# Side-chain changes in a nanobody against Holliday junction resolvase

Target, Holliday junction resolvase: MKRTKKATKKRSITRASAKDKGRRLQQMICQKASELTGLPWGKDEPIESRPMGQSGVDVRLDTEARKLFPFSVEAKWQESWDVPGWIRQAQTNEMKDTDWLLVVKRSHSSPVCIMDMETFFELLSRSQEVKS

Starting nanobody, numbered sequentially along its chain: QVQLQESGGGLVQPGGSLRLSCAASGSLFGIYTMGWYRQTPGNQRELVATITSSGTAYYADSLKGRFTISRENAENTVYLQMNSLKPEDTAIYYCKYLVSLGRYLILGYWGQGTQVTVSS

All structures and binding outcomes described here are computed predictions, and none comes from an experiment.

## CDR3 and CDR2 side chains

The first candidate makes the CDR3 changes L101F, Y104K and L105Q, and ranks worse than the starting nanobody. Originally, binder L101 has no steady contact and L105 rests on target R126. Binder Y104 nestles among target P70, F71, D99, T119, E122 and L123, hydrogen bonding to D99. Losing this ring is a plausible cause, but the changes come together and the candidate cannot be placed reliably on the target. The start remains the parent sequence, the best design so far on which each candidate is built.

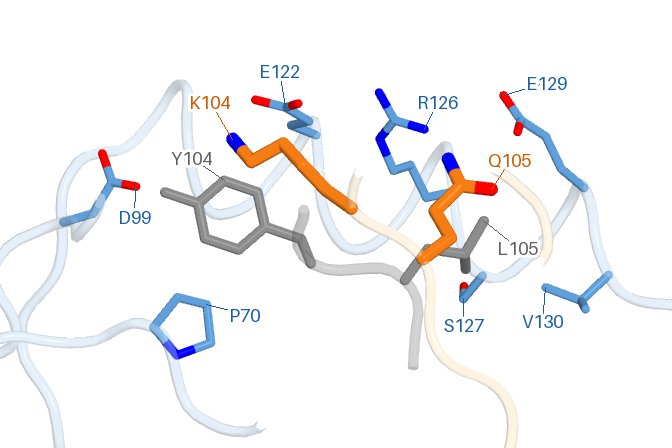
Y104K and L105Q laid onto the earlier pose near target P70, D99 and R126, with old side chains gray, new ones orange and target residues blue. Each close-up shows one of several predicted models, with close polar atoms joined by dashes; the text counts only contacts that most of the models share.

Pairing T52I in CDR2 with Y104Q is predicted to weaken binding. In the parent sequence, binder T52 lies against target E64; the candidate's contacts are uncertain. Glutamine can hydrogen bond but, like lysine, lacks the broad ring that seems to suit the partly nonpolar site around position 104. T52I may share the blame.

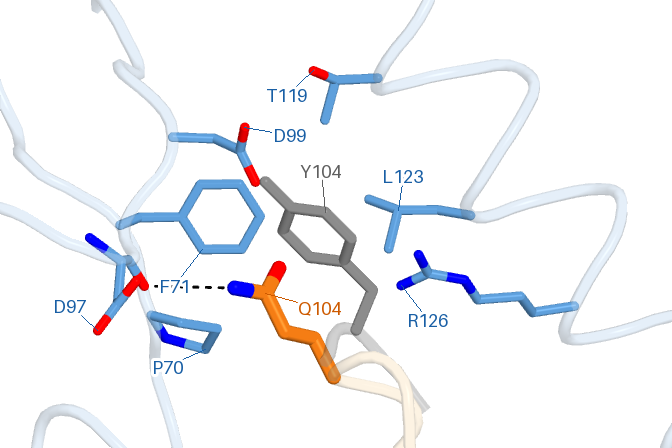
Y104Q among target P70, F71, D99 and L123.

With T52K alone, predicted affinity is lower. Lysine might seem a natural partner for target E64, yet no dependable binding geometry emerges. The compact threonine may fit where a long side chain cannot, whatever its charge.

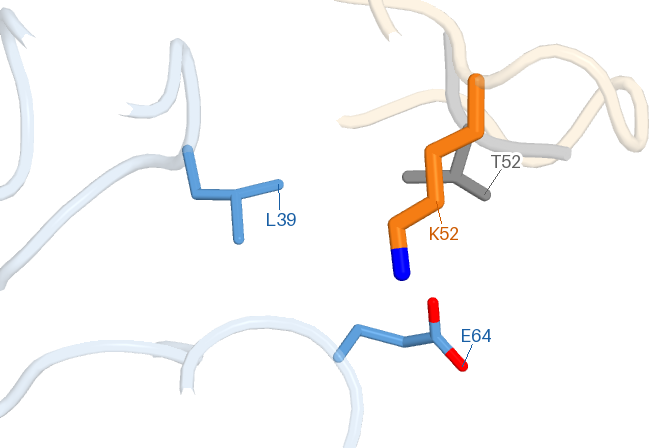
T52K beside target L39 and E64.

Y58D, also in CDR2, ranks far worse. The tyrosine lies across target L39, P40 and P46, and the aspartate version has no convincing pose. Aromatic rings stack well on prolines, so a short, charged side chain probably leaves this nonpolar patch poorly covered.

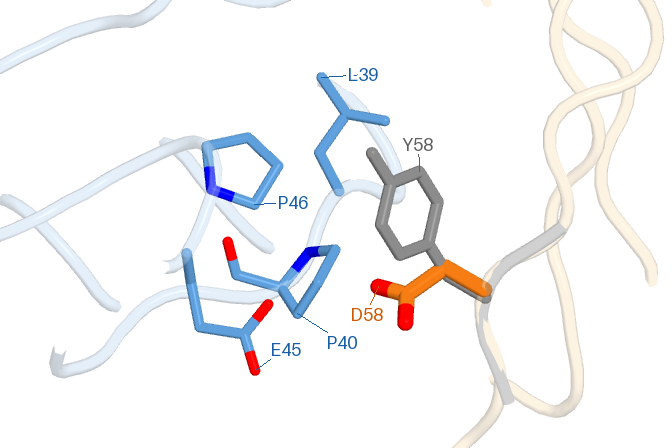
Y58D laid onto the earlier pose near target L39, P40 and P46.

Computed binding goes down with I106Y in CDR3. The isoleucine touches target L68, while the tyrosine's placement is unresolved. A larger ring with a polar tip may be hard to accommodate at this aliphatic contact.

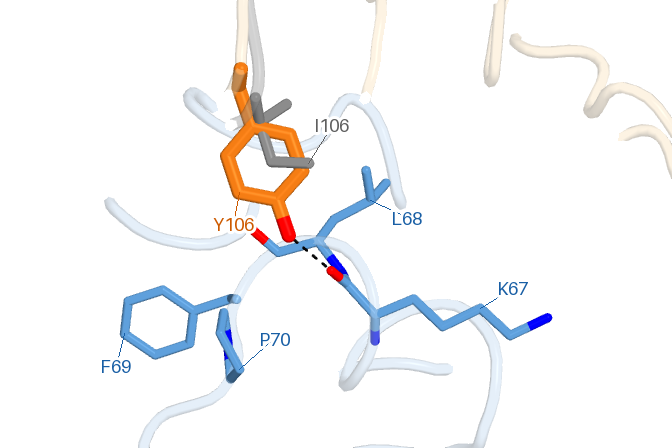
I106Y near target K67, L68 and P70.

The CDR2 change T52N is predicted to diminish binding. No trustworthy model shows what replaces threonine's contact with target E64. Since asparagine is also small and polar, threonine's branched shape may matter, although branched isoleucine did not rescue the earlier Y104Q candidate.

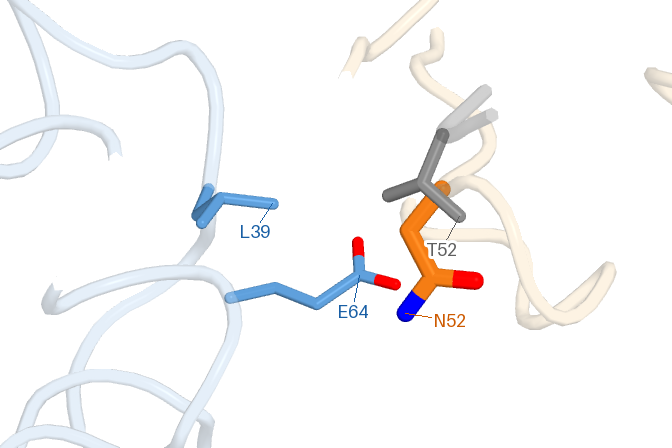
T52N beside target L39 and E64.

R103Y in CDR3 ranks worse. The arginine lies along target D97 and T98, hydrogen bonds to the T98 backbone and forms a salt bridge with D99, while its own backbone bonds to target R126. The candidate settles into no reliable pose, but tyrosine cannot supply the positive charge that this acidic stretch appears to prefer.

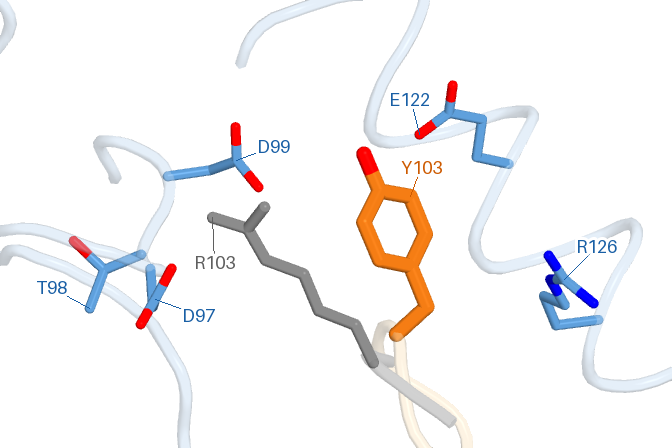
R103Y near target D97, T98, D99 and R126.

## CDR1 beside target L39

T33H in CDR1 leaves predicted affinity about the same. Threonine only grazes target T37 and L68, whereas histidine sits against L39 and L68. The fuller contact may be offset by the cost of burying a polar ring. The starting nanobody is still the parent sequence.

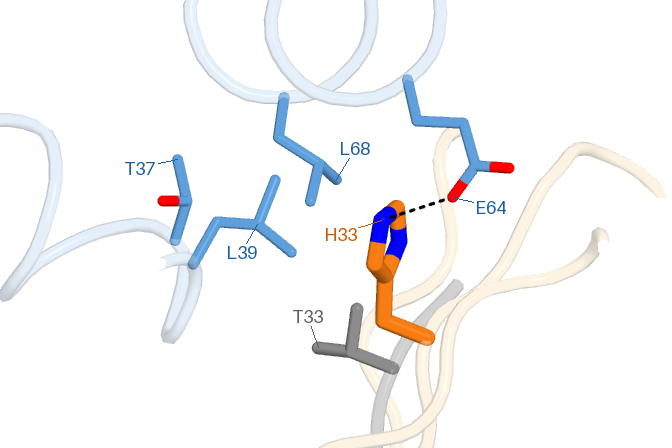
T33H among target T37, L39 and L68.

## Along CDR3

Together, R103K and L105D are predicted to strengthen binding. Binder K103 keeps the salt bridge to target D99 and the contact with T98, and now touches P70, though arginine's hydrogen bonds and D97 contact are gone. Binder D105 rests on target R126 as leucine did, bringing a complementary charge, but it also approaches the like-charged E129. Elsewhere, binder Y32 gains contact with target E64. Neither change can take sole credit, and both enter the parent sequence.

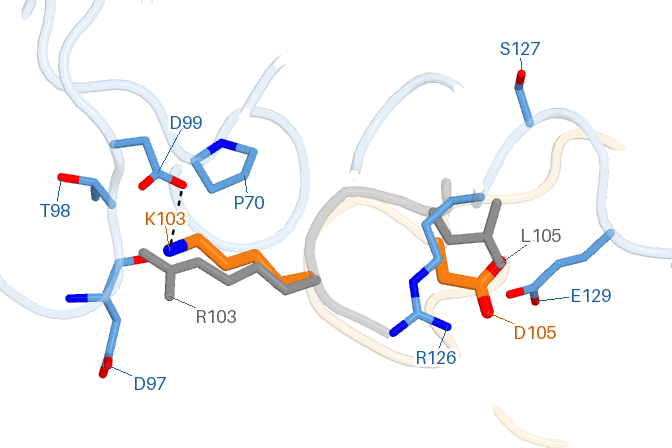
R103K and L105D near target P70, D99, R126 and E129.

The candidate with L98V and G108L ranks better. The shorter V98 keeps leucine's contact with target L68 but loses T37, and binder L108 brushes target L36 where glycine had no steady partner. Around them, binder T33 gains a hydrogen bond to the target T37 backbone and contact with L39, binder K96 bonds to the target E35 backbone, and framework L47 leaves target G38. The benefit may come from this reseating of the nanobody. Both changes carry forward.

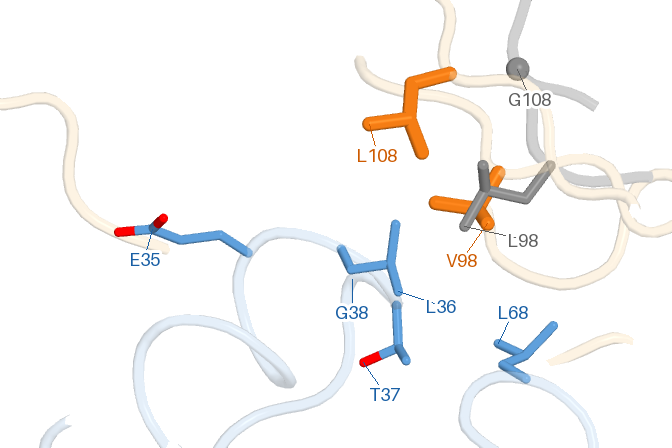
L98V and G108L near target L36, T37 and L68.

Predicted affinity is lower with K103F. Phenylalanine retains lysine's contact with target P70 and adds a backbone hydrogen bond to R126, but forfeits the salt bridge to D99. As with tyrosine earlier, a ring seems a poor substitute for positive charge, and K103 stays.

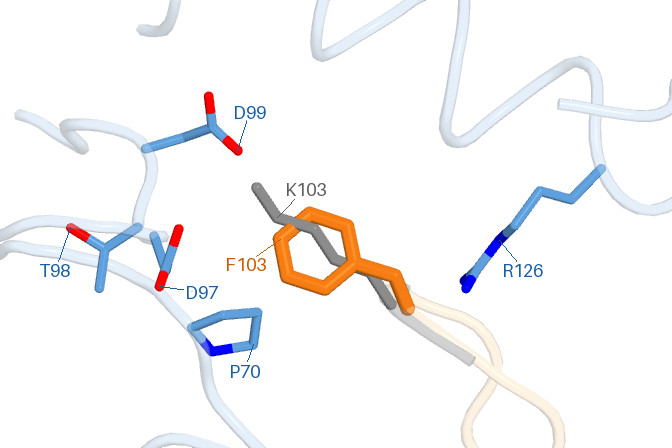
K103F near target P70, D99 and R126.

Combining S100V with L107W is predicted to weaken binding. Valine presses on target L68, which serine only skims, and tryptophan meets target K131, as L107 does in the current parent sequence. These contacts do not explain the decline. Neither change is kept.

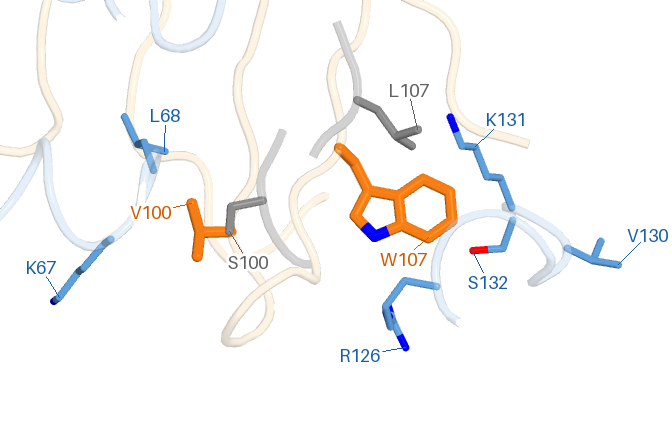
S100V and L107W near target K67, L68, V130 and K131.

## Position 58 and the target's proline patch

Y58H in CDR2 with L107Y in CDR3 ranks worse. Binder Y58 covers target L39, P40 and P46 and by now also hydrogen bonds to E64, whereas histidine reaches only P40. Binder T52 and S54 lose their hydrogen bonds to target E64, and T52 no longer rests against it. Position 107 touches target K131 either way, so suspicion falls on Y58H.

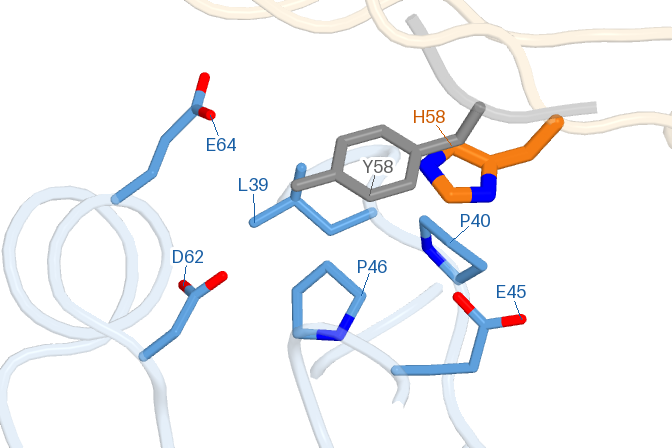
Y58H near target L39, P40, P46 and E64.

With Y58H alone, computed binding goes down. Histidine again keeps only the target P40 contact, and the hydrogen bonds from binder T52 and S54 to target E64 again vanish. This change is therefore enough to do harm without L107Y. Tyrosine's larger ring and hydroxyl probably help position its CDR2 neighbors, and the parent sequence retains it.

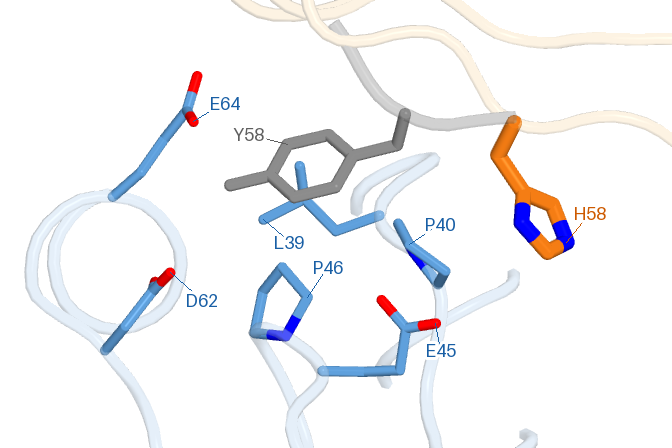
Y58H with target P40, E45, P46, D62 and E64.

## CDR1 and CDR3 along the target's helices

I31T in CDR1 is predicted to boost binding. Isoleucine has no lasting contact, but threonine settles against target E64, K67 and L68, which binder Y32 gives up. Binder S100 gains a hydrogen bond to the target K67 backbone, while K103 and Y104 regain packing against target T98 and D99, respectively. A smaller, polar residue may let the loop sit more comfortably on this partly charged helix. T31 joins the parent sequence.

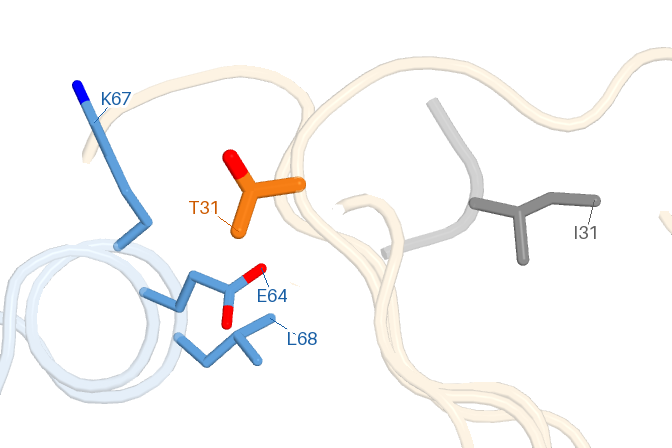
I31T near target E64, K67 and L68, with the old binder laid onto the new pose.

With G55D in CDR2 and K96R and L107H in CDR3, predicted affinity is higher. Binder K96 hydrogen bonds to the backbone of target E35, and arginine, with its forked head, reaches the L36 backbone too. Binder H107 leans on target V130, whereas L107 by this point has no steady partner. Position 55 makes no consistent contact before or after. The individual contributions are unknown, and all three changes are kept.

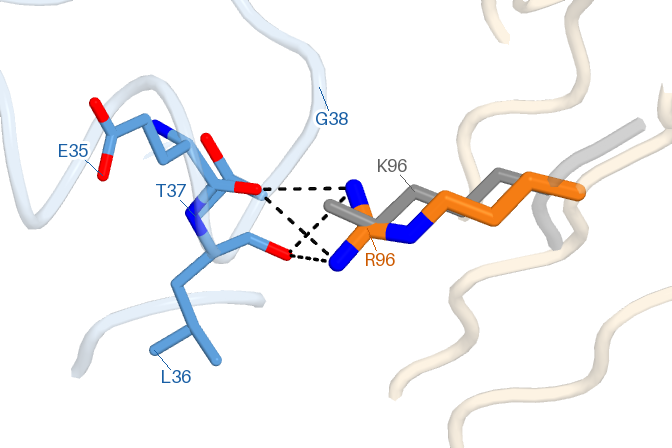
K96R beside target E35, L36, T37 and G38.

The candidate carrying T33I, Y58D and S100D, one in each CDR, ranks far worse. In the parent sequence, binder T33 bonds to the target T37 backbone and touches L39, binder Y58 covers target P40 and P46, and binder S100 rests on target K67 and bonds to its backbone. The new contacts cannot be modelled with confidence. Y58D was very damaging alone and may account for much of the loss. All three changes are discarded.

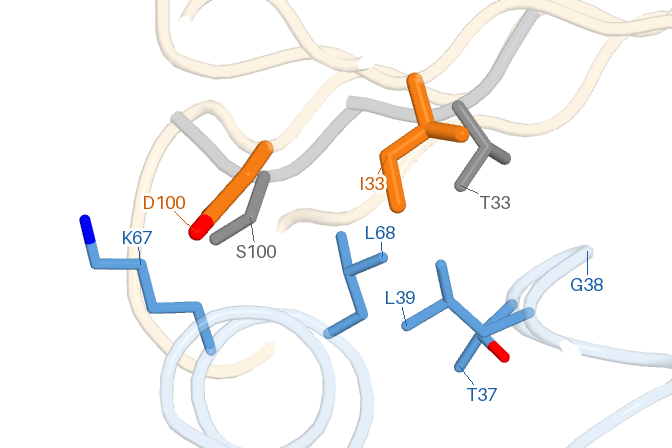
T33I and S100D near target T37, L39, K67 and L68.

## The whole interface

The best design overall: QVQLQESGGGLVQPGGSLRLSCAASGSLFGTYTMGWYRQTPGNQRELVATITSSDTAYYADSLKGRFTISRENAENTVYLQMNSLKPEDTAIYYCRYVVSLGKYDIHLYWGQGTQVTVSS

It carries I31T, G55D, K96R, L98V, R103K, L105D, L107H and G108L. It ranks far better than the start, and its interface is predicted with confidence.

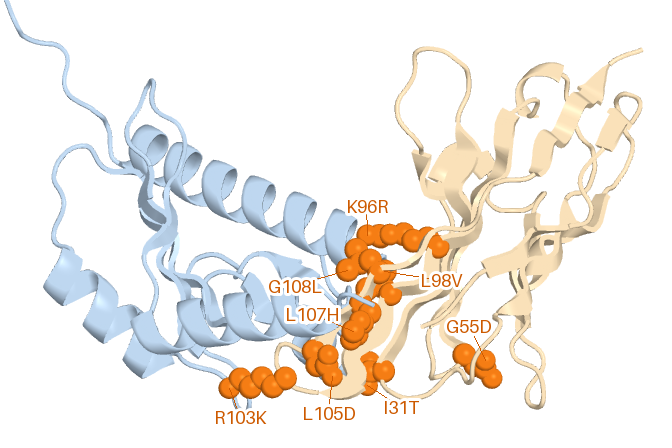
The final complex, with the target pale blue, the binder pale orange and side chains that differ from the start as orange spheres.

The predictions favor tyrosine at binder position 58, over target P40 and P46, and at 104, against target P70, F71 and L123 with a hydrogen bond to D99. The case for Y58 is firmer, because Y104 is only ever changed in combination. They also favor a positive residue at 103, facing target D99. Binder D105, adopted alongside K103, forms a salt bridge with target R126 in the final model.

Compact polar side chains appear to suit binder positions 31, 52 and 54 around target E64, while binder T33, T50, R96 and S100 hydrogen bond to the target's backbone. Binder V98, I106, H107 and L108 supply further packing, though R96, V98, H107 and L108 are supported only as parts of combined changes.

The predictions argue against aspartate or histidine at binder position 58, an aromatic ring in place of the charge at 103, lysine or asparagine at 52, tyrosine at 106 and, less certainly, losing the ring at 104.